The target is a bacterial aromatic ring hydroxylase.

Target sequence: MVKKEDVMAKLKEVIDPEIGFSIVDLGLIYNVDIQNQGKKIVVDMTLTVKGCPLQYALTNMAKQKVEELEGVEEAVINLVWDPPWNPSMISDELKKRFGYATEDGK

Starting antibody Fv, numbered sequentially along each chain: VH: EVKLVESGGGLVQPGGSLSLSCAASGFTFSNLYMTWVRQPPGKALEWLALIRNKENNETTEYSASVKGRFTISRDNSQSILYLQMNALRAEDSATYYCTRFNILVFGIDYWGQGTTLTVSS VL: DIQMTQSPASLSVSVGETVTITCRATKNVSNLLAWYQQKQGRSPQLLVYAASSLADGVPSRFSGSGSGTQFSLRINSLQSEDFGNYYCQHTLIRNSTFGGGTKLEIK

Folding the sequences together gives this model.
């Protein structure tokens, strides 16, 4: 049965083409709900700017990537705007990887 | 400490070319997005160009005012940012700032001291 | 392209007063709005990012607010070192733009 970790790994393959990092690393994924014994996946996703022209392309890519998982019959991507995205939501992994050389005193 | 030091400004005739450089130190240059911003004497700041980091293949963005005439580039091994400026016009006269764009705050967190270009008419 | 309209263009005020500078975008930029201070003869410095977050070392008398298309920078209890020019910038990675600036003068 598909797990949330499997869904997040697939979503990490979806790159915001303007910023250059995955929708997961940017903190754009607010929730993943696994339904119907793993056959249906519901993802709550936001964007960095409301009304972005990439809205349809990004949601379609996310849907397609999640539907590649074995056992998944349908992925539903819900665009949500509460809370509004802000840069503090960027993942700790990205912060460590591309943080400042001087942040940890080295 | 983060340092950005621009050089290469000077006096150029209209239609001429000039290359600016910016020596960066105090951070892992290849990880950061970099931009150029200019300010004509007594006027507002104007964003010119952005170059993404090494991981994002150093792809570029330009303002409409300079696209086709200016080229932003970087040498990650030497930690140098460049701006090649061609077909210069009087309205290109300005102080040019090398800047570091920080995606963790989505803002310019460090500015160089600037180098001044005058396109003589 | 997104244009930023900043007002007022200049302001003459006394030390101790409260100042509000506004910035309007022609399109929604969410909270991706920065404020910079540029003192006479110096390079700009980051004051506020993400509309309302203070950069390190910025005094608490500065505050930013707004989202979408309307933004404000507020300076409470103005100090003599606060005079200079203030700029807003939408910080979308493509084709970013600055506001026209506000010159803050001590009366």
């Amino acid at each position: 049965m598909v797990k949330k970790e499997d869904v997040m790994a697939k979503l990490k393959e979806v790159i915001d083409p303007e910023i250059g990092f995955s929708i997961v690393d940017l903190g754009l994924i607010y929730n993943v709900d696994i339904q119907n014994q793993g056959k249906k996946i519901v993802v709550d996703m936001t964007l960095t700017v409301k009304g972005c022209p990439l809205q349809y392309a990004l949601t379609n890519m996310a849907k397609q990537k999640v539907e590649e998982l074995e056992g998944v019959e349908e992925a539903v991507i819900n665009l949500v705007w509460d809370p509004p995205w802000n840069p503090s939501m960027i993942s700790d992994e990205l912060k460590k990887r591309f943080g400042y050389a001087t942040e940890d005193g080295k | 400490e983060v340092k950005l030091v621009e050089s290469g400004g000077g006096l150029v005739q209209p239609g001429g070319s000039l290359s600016l450089s910016c020596a960066a130190s105090g951070f892992t240059f290849s990880n950061l997005y970099m931009t150029w911003v200019r300010q004509p004497p007594g006027k507002a700041l104007e964003w010119l160009a952005l170059i993404r980091n090494k991981e994002n293949n150093e792809t570029t963005e330009y303002s409409a005012s300079v696209k086709g005439r200016f080229t932003i580039s970087r040498d990650n091994s030497q930690s140098i940012l460049y701006l090649q400026m061609n077909a210069l016009r009087a309205e290109d006269s300005a102080t040019y700032y090398c800047t570091r764009f920080n995606i963790l705050v989505f803002g310019i967190d460090y500015w160089g001291q600037g180098t001044t270009l005058t396109v003589s008419s | 392209d997104i244009q930023m309209t900043q007002s007022p263009a200049s302001l003459s005020v006394s030390v101790g007063e409260t100042v509000t500078i506004t910035c309007r975008a022609t399109k929604n930029v969410s909270n991706l709005l920065a404020w910079y201070q540029q003192k006479q003869g110096r390079s700009p410095q980051l004051l506020v990012y993400a509309a309302s977050s203070l950069a390190d070392g910025v005094p608490s008398r500065f505050s930013g607010s707004g989202s979408g298309t309307q933004f404000s920078l507020r300076i409470n209890s103005l100090q003599s070192e606060d005079f200079g020019n203030y700029y807003c910038q939408h910080t979308l990675i493509r084709n970013s733009t600055f506001g026209g600036g506000t010159k803050l003068e001590i009366k």

Every structure and binding outcome described here is computed, not measured.

The first variant makes the heavy-chain substitution F106L in CDR-H3, where Phe106 rests against target Ile19, Trp85 and Pro87. Relative to the starting design, F106L is predicted to be highly detrimental to binding. Leu106 cannot be placed reliably, so its contacts are unknown. This nonpolar patch probably needs the broad face of an aromatic ring, which leucine lacks. Phe106 stays.

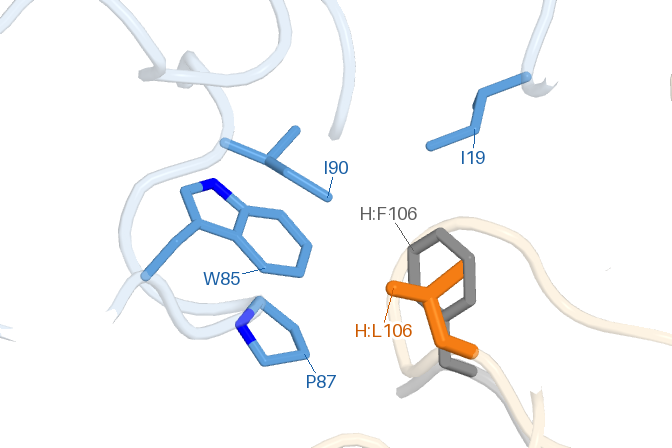
Heavy-chain F106L is shown with the old side chain in gray, the new one in orange, and target Ile19, Trp85, Pro87 and Ile90 in blue. Here and below, any dashes link polar atoms that lie close in one sampled model; some don't hold up in repeat predictions, and the text doesn't count them.

Light-chain L32T changes a CDR-L1 leucine that lies against target Trp85 and Pro87. In this variant, predicted recognition of the target is poorer than in the starting design. No dependable position emerges for Thr32. A plausible reading is that the short threonine gives up nonpolar contact without reaching any other partner. It is not kept.

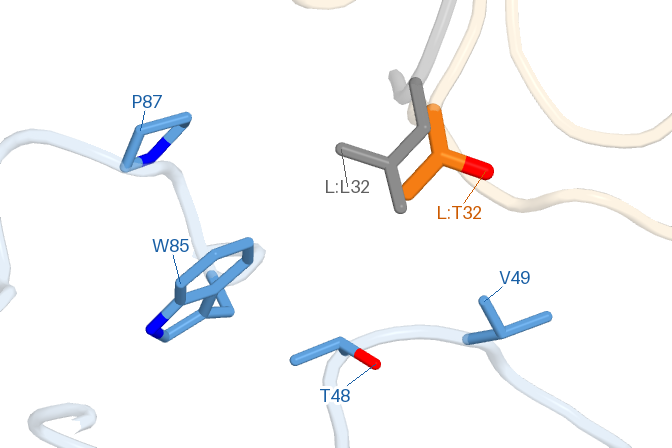
Light-chain L32T is shown with target Thr48, Val49, Trp85 and Pro87.

Light-chain L32R replaces the same leucine beside target Trp85 and Pro87. Given L32R, binding is expected to improve, and this becomes the best design so far. Arg32 forms a salt bridge with target Glu18 and a hydrogen bond to target Thr48. New hydrogen bonds also join light-chain Ser30 to the backbone of target Lys50, and the backbone of light-chain Ile93 to target Glu18. Arginine's length and positive charge seem to give it polar partners that neither leucine nor threonine can use.

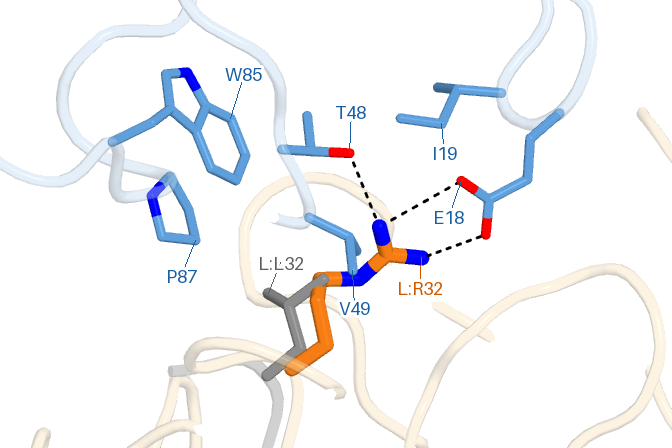
Light-chain L32R is shown with target Glu18, Ile19, Thr48, Val49, Trp85 and Pro87.

Light-chain N28E alters a CDR-L1 asparagine that only grazes target Val49 and Lys50. The substitution is predicted to benefit binding relative to the best design so far, and it is carried forward. Glu28 settles against target Lys50, and light-chain Leu92 regains contact with target Val49. Although glutamate and lysine have opposite charges, no salt bridge appears, so the gain may come from the longer side chain.

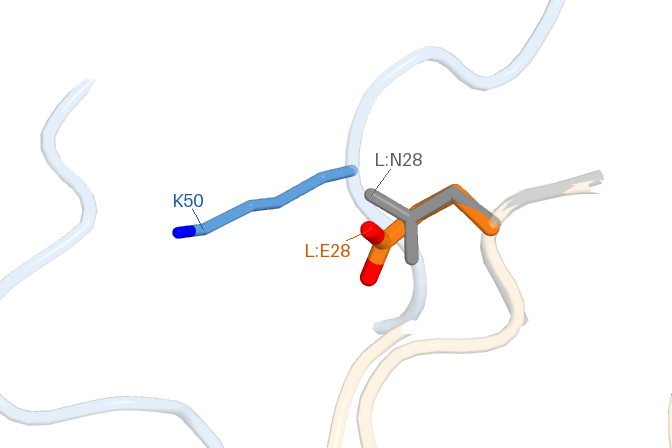
Light-chain N28E is shown with target Lys50.

Heavy-chain Y33F removes the hydroxyl from a CDR-H1 tyrosine that hydrogen-bonds to the backbone of target Ile19 and leans on target Phe21. In the Y33F variant, computed recognition is improved over the best design so far, and the substitution is kept. Phe33 holds the contact with target Phe21, while heavy-chain Ile103 now meets target Ile19. The lost hydrogen bond may have been worth less than the cost of stripping water from a hydroxyl among nonpolar side chains.

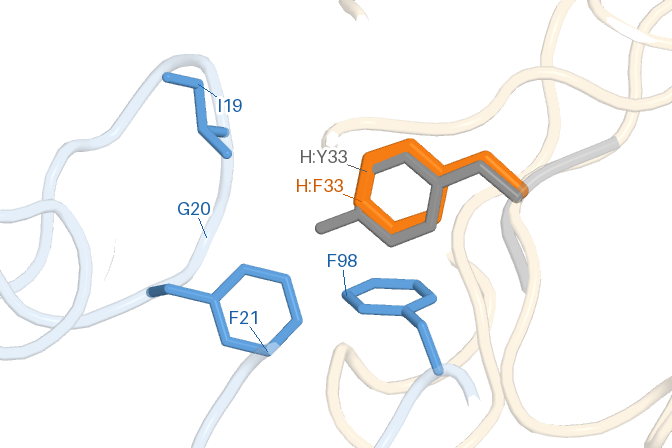
Heavy-chain Y33F is shown with target Ile19, Gly20, Phe21 and Phe98.

Light-chain E28N puts asparagine back in place of the glutamate lying along target Lys50. With this substitution, binding is expected to diminish. Asn28 again only brushes target Val49 and Lys50, and light-chain Leu92 loses its contact with that valine. This mirrors the earlier result and supports the idea that asparagine is too short here. Glu28 stays.

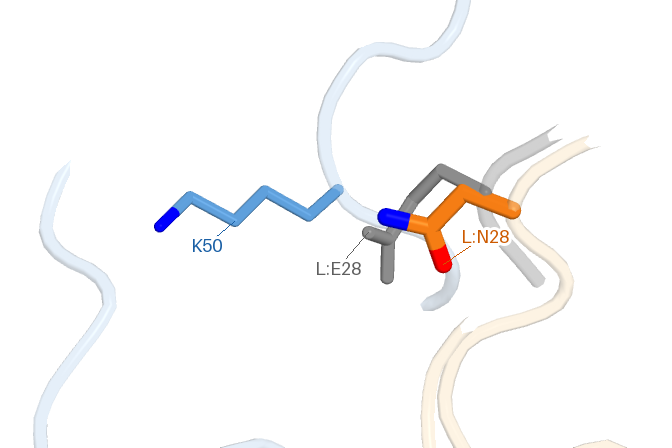
Light-chain E28N is shown with target Lys50.

Light-chain I93L changes a CDR-L3 isoleucine that touches target Glu18 and Ile19 and hydrogen-bonds to that glutamate through its own backbone. I93L is predicted to be beneficial for binding, and it joins the best design so far. Leu93 makes the same contacts, while heavy-chain Ile103 loses touch with target Ile19 and light-chain Ser30 with target Val49. These contacts do not explain the improvement.

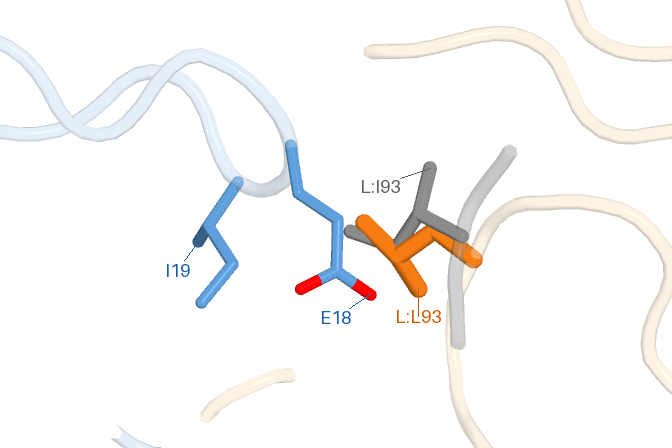
Light-chain I93L is shown with target Glu18 and Ile19.

Light-chain L92Y replaces the neighboring CDR-L3 leucine, which sits against target Val49. In this variant, modelled recognition is poorer than in the best design so far. Tyr92 lies against target Glu18 instead. The larger ring probably fits poorly beside the valine and gives up a well-matched aliphatic contact. Leu92 is retained.

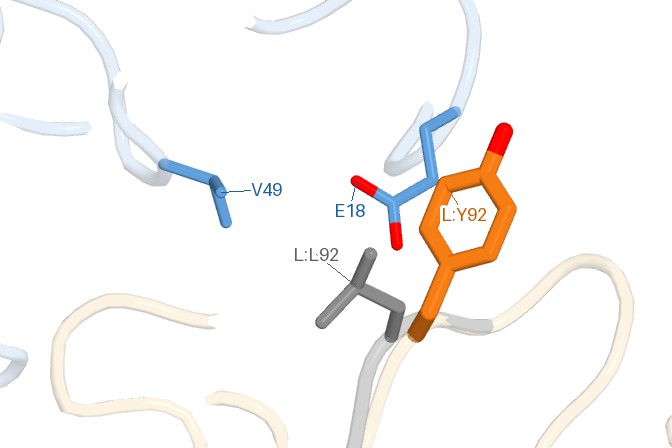
Light-chain L92Y is shown with target Glu18 and Val49.

Heavy-chain F33M exchanges the ring that contacts target Phe21 for a flexible nonpolar chain. Given F33M, expected binding is essentially unaltered, and Phe33 stays. Met33 only skims target Ile19 and Phe21, but heavy-chain Asn56 gains a hydrogen bond to the backbone of target Ile19, which may compensate. Taken with Y33F, this suggests that nonpolar character matters more here than the ring itself.

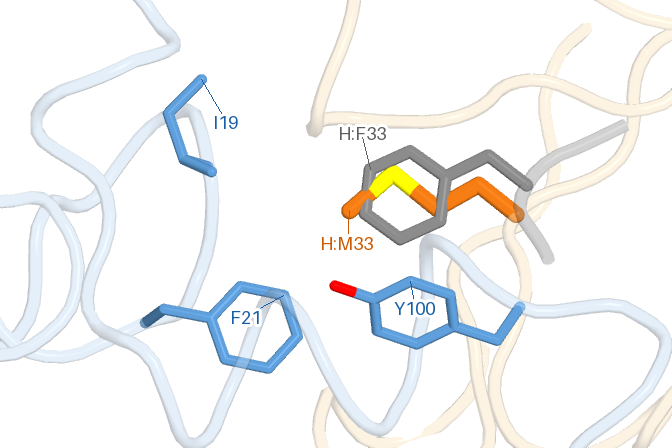
Heavy-chain F33M is shown with target Ile19, Phe21 and Tyr100.

Heavy-chain L104S shortens a CDR-H3 leucine that contacts target Ile90, Lys95 and Tyr100. Relative to the best design so far, L104S is predicted to be about neutral for binding. Ser104 still touches target Lys95 and Tyr100 but no longer reaches Ile90, which implies that this nonpolar contact contributes little. The design keeps Leu104.

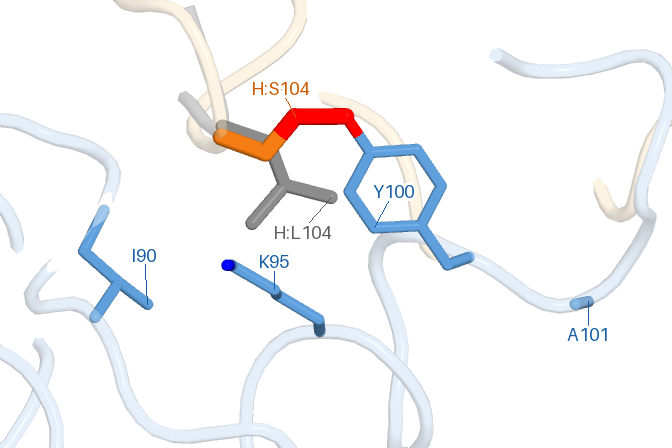
Heavy-chain L104S is shown with target Ile90, Lys95, Tyr100 and Ala101.

Heavy-chain R52W replaces a CDR-H2 arginine that hydrogen-bonds to the backbone of target Glu18. In the R52W variant, predicted recognition is far poorer than in the best design so far. The placement of Trp52 is too uncertain to assign contacts. A rigid, bulky indole probably cannot reproduce arginine's bond to the backbone, and it also removes a positive charge near an acidic target residue. Arg52 stays.

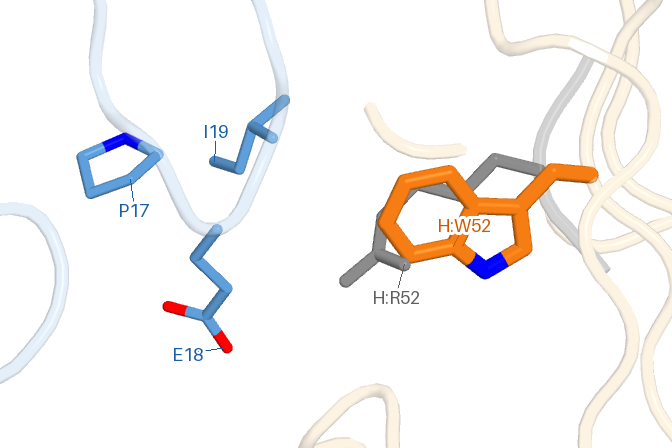
Heavy-chain R52W is shown with target Pro17, Glu18 and Ile19.

Heavy-chain L32Y changes a CDR-H1 leucine that has no consistent contact with the target. With L32Y, binding is expected to remain about the same. Tyr32 hydrogen-bonds to the backbone of target Phe98, and it both touches and hydrogen-bonds to target Tyr100. The added contacts bring no evident gain, perhaps because the new bonds merely replace bonds to water. The substitution is not carried forward.

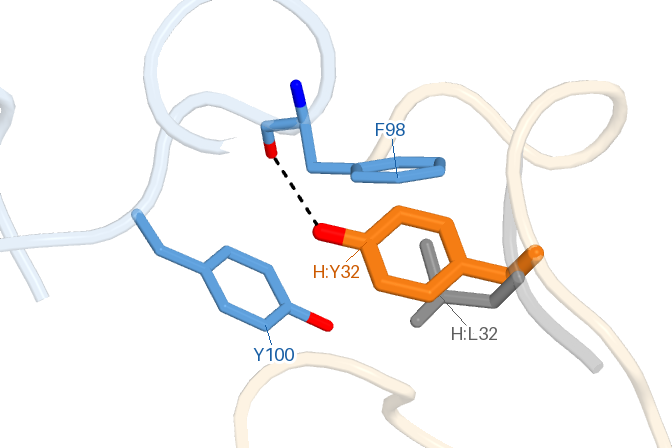
Heavy-chain L32Y is shown with target Phe98 and Tyr100.

Heavy-chain N31S trims a CDR-H1 asparagine that rests on target Phe98. N31S is computed to be roughly neutral for binding relative to the best design so far. Ser31 makes only a glancing contact with that phenylalanine, so close contact from this position appears dispensable. Asn31 remains.

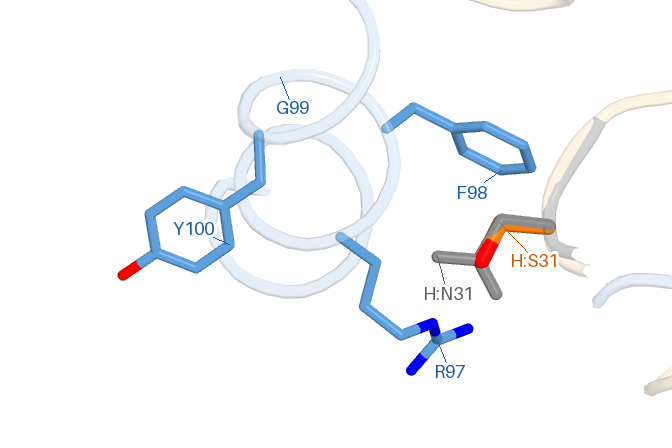
Heavy-chain N31S is shown with target Arg97, Phe98, Gly99 and Tyr100.

The next variant combines heavy-chain N53L and R100V. Asn53, in CDR-H2, scarcely reaches target Phe21, and Arg100, in CDR-H3, has no stable contact with the target. In this variant, predicted recognition is improved over the best design so far, and both substitutions are kept. Leu53 lies against target Phe98, while Val100 also lacks a lasting target contact. Heavy-chain Asn56 shifts from touching target Gly20 to hydrogen-bonding with its backbone. Leucine suits an aromatic neighbor, and valine could influence the shape of CDR-H3, but neither is tested alone, so the gain belongs to the pair.

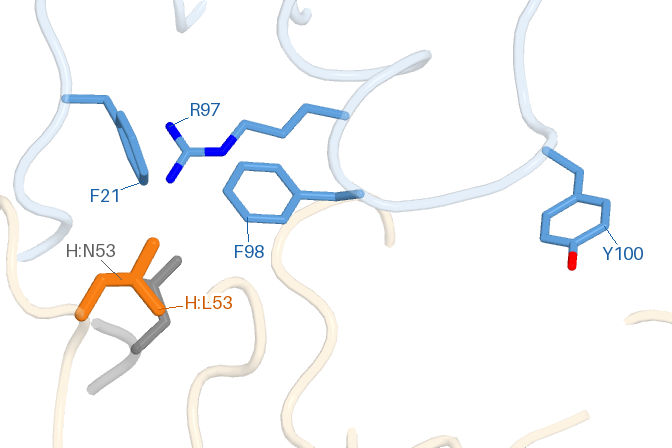
Heavy-chain N53L is shown with target Phe21, Arg97, Phe98 and Tyr100.

Light-chain A50L enlarges a CDR-L2 alanine that sits against target Pro87. Given A50L, binding is expected to weaken. Leu50 still touches the proline, but light-chain Asn31 loses its hydrogen bond to the backbone of target Trp85, and heavy-chain Asn31 loses contact with target Phe98. Meanwhile, heavy-chain Asn56 comes against target Gly20 and light-chain Ser30 against target Val49. Changes across both chains suggest that the extra bulk nudges the whole Fv into a less favorable position. Ala50 stays.

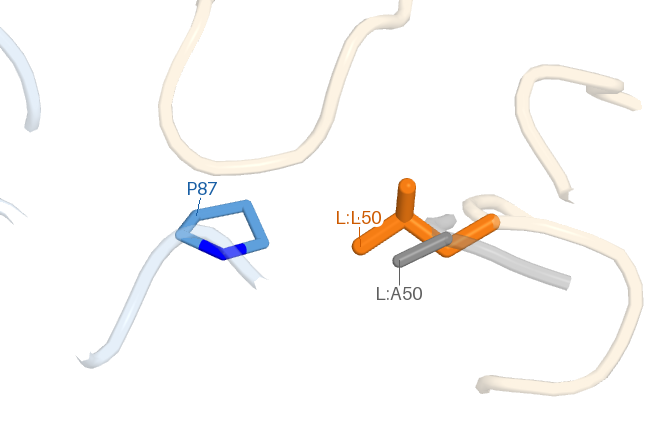
Light-chain A50L is shown with target Pro87.

Light-chain E28Q removes the charge from the glutamate that contacts target Lys50. Relative to the best design so far, E28Q is predicted to be about neutral for binding, and Glu28 is retained. Gln28 lies against the same lysine. Since glutamine and glutamate fare alike and the shorter asparagine fares worse, reach probably matters more than charge.

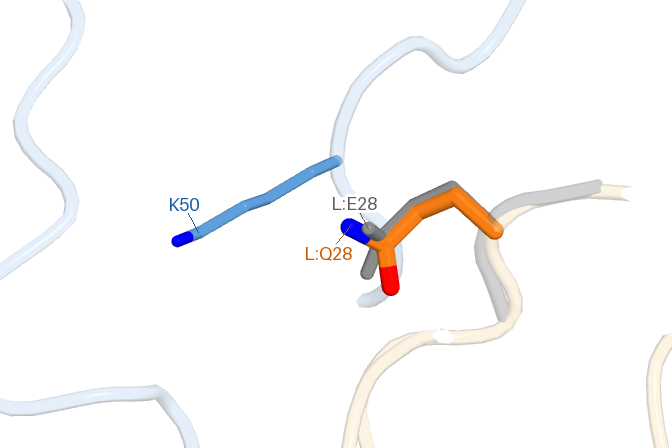
Light-chain E28Q is shown with target Lys50.

The best design overall carries heavy-chain Y33F, N53L and R100V with light-chain N28E, L32R and I93L. It is predicted to bind far better than the starting design, and its interface is modelled with confidence.

Final sequence: VH: EVKLVESGGGLVQPGGSLSLSCAASGFTFSNLFMTWVRQPPGKALEWLALIRLKENNETTEYSASVKGRFTISRDNSQSILYLQMNALRAEDSATYYCTVFNILVFGIDYWGQGTTLTVSS VL: DIQMTQSPASLSVSVGETVTITCRATKEVSNRLAWYQQKQGRSPQLLVYAASSLADGVPSRFSGSGSGTQFSLRINSLQSEDFGNYYCQHTLLRNSTFGGGTKLEIK

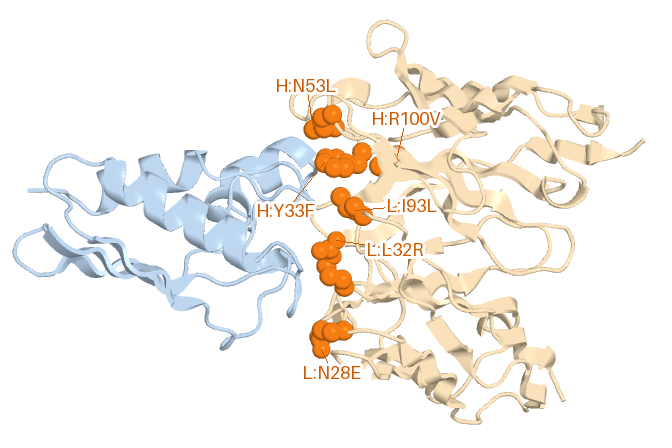
The final complex is shown with the target in pale blue, the binder in pale orange, and the side chains that differ from the start as orange spheres.

The predictions favor a binder that meets the target loop from Pro17 to Phe21 with polar partners around Glu18 and nonpolar ones at Ile19 and Phe21. Target Glu18 takes a salt bridge from light-chain Arg32, a hydrogen bond to its backbone from heavy-chain Arg52, and a hydrogen bond from the backbone of light-chain position 93, where leucine is preferred to isoleucine. Heavy-chain Phe106 supplies an aromatic ring across target Ile19, Trp85 and Pro87, and heavy-chain position 33 does best with phenylalanine or methionine near target Phe21.

Around this core, the predictions favor light-chain Leu92 against target Val49, glutamate or glutamine at light-chain position 28 to reach target Lys50, and heavy-chain Leu53 and Val100 as a pair. Heavy-chain positions 31, 32 and 104 tolerate the substitutions tried, even as contacts come and go. The changes most to avoid are heavy-chain F106L and R52W, which give the largest predicted losses. Also disfavored are tyrosine at heavy-chain position 33 or light-chain position 92, the short polar side chains tried at light-chain positions 28 and 32, and leucine's added bulk at light-chain position 50.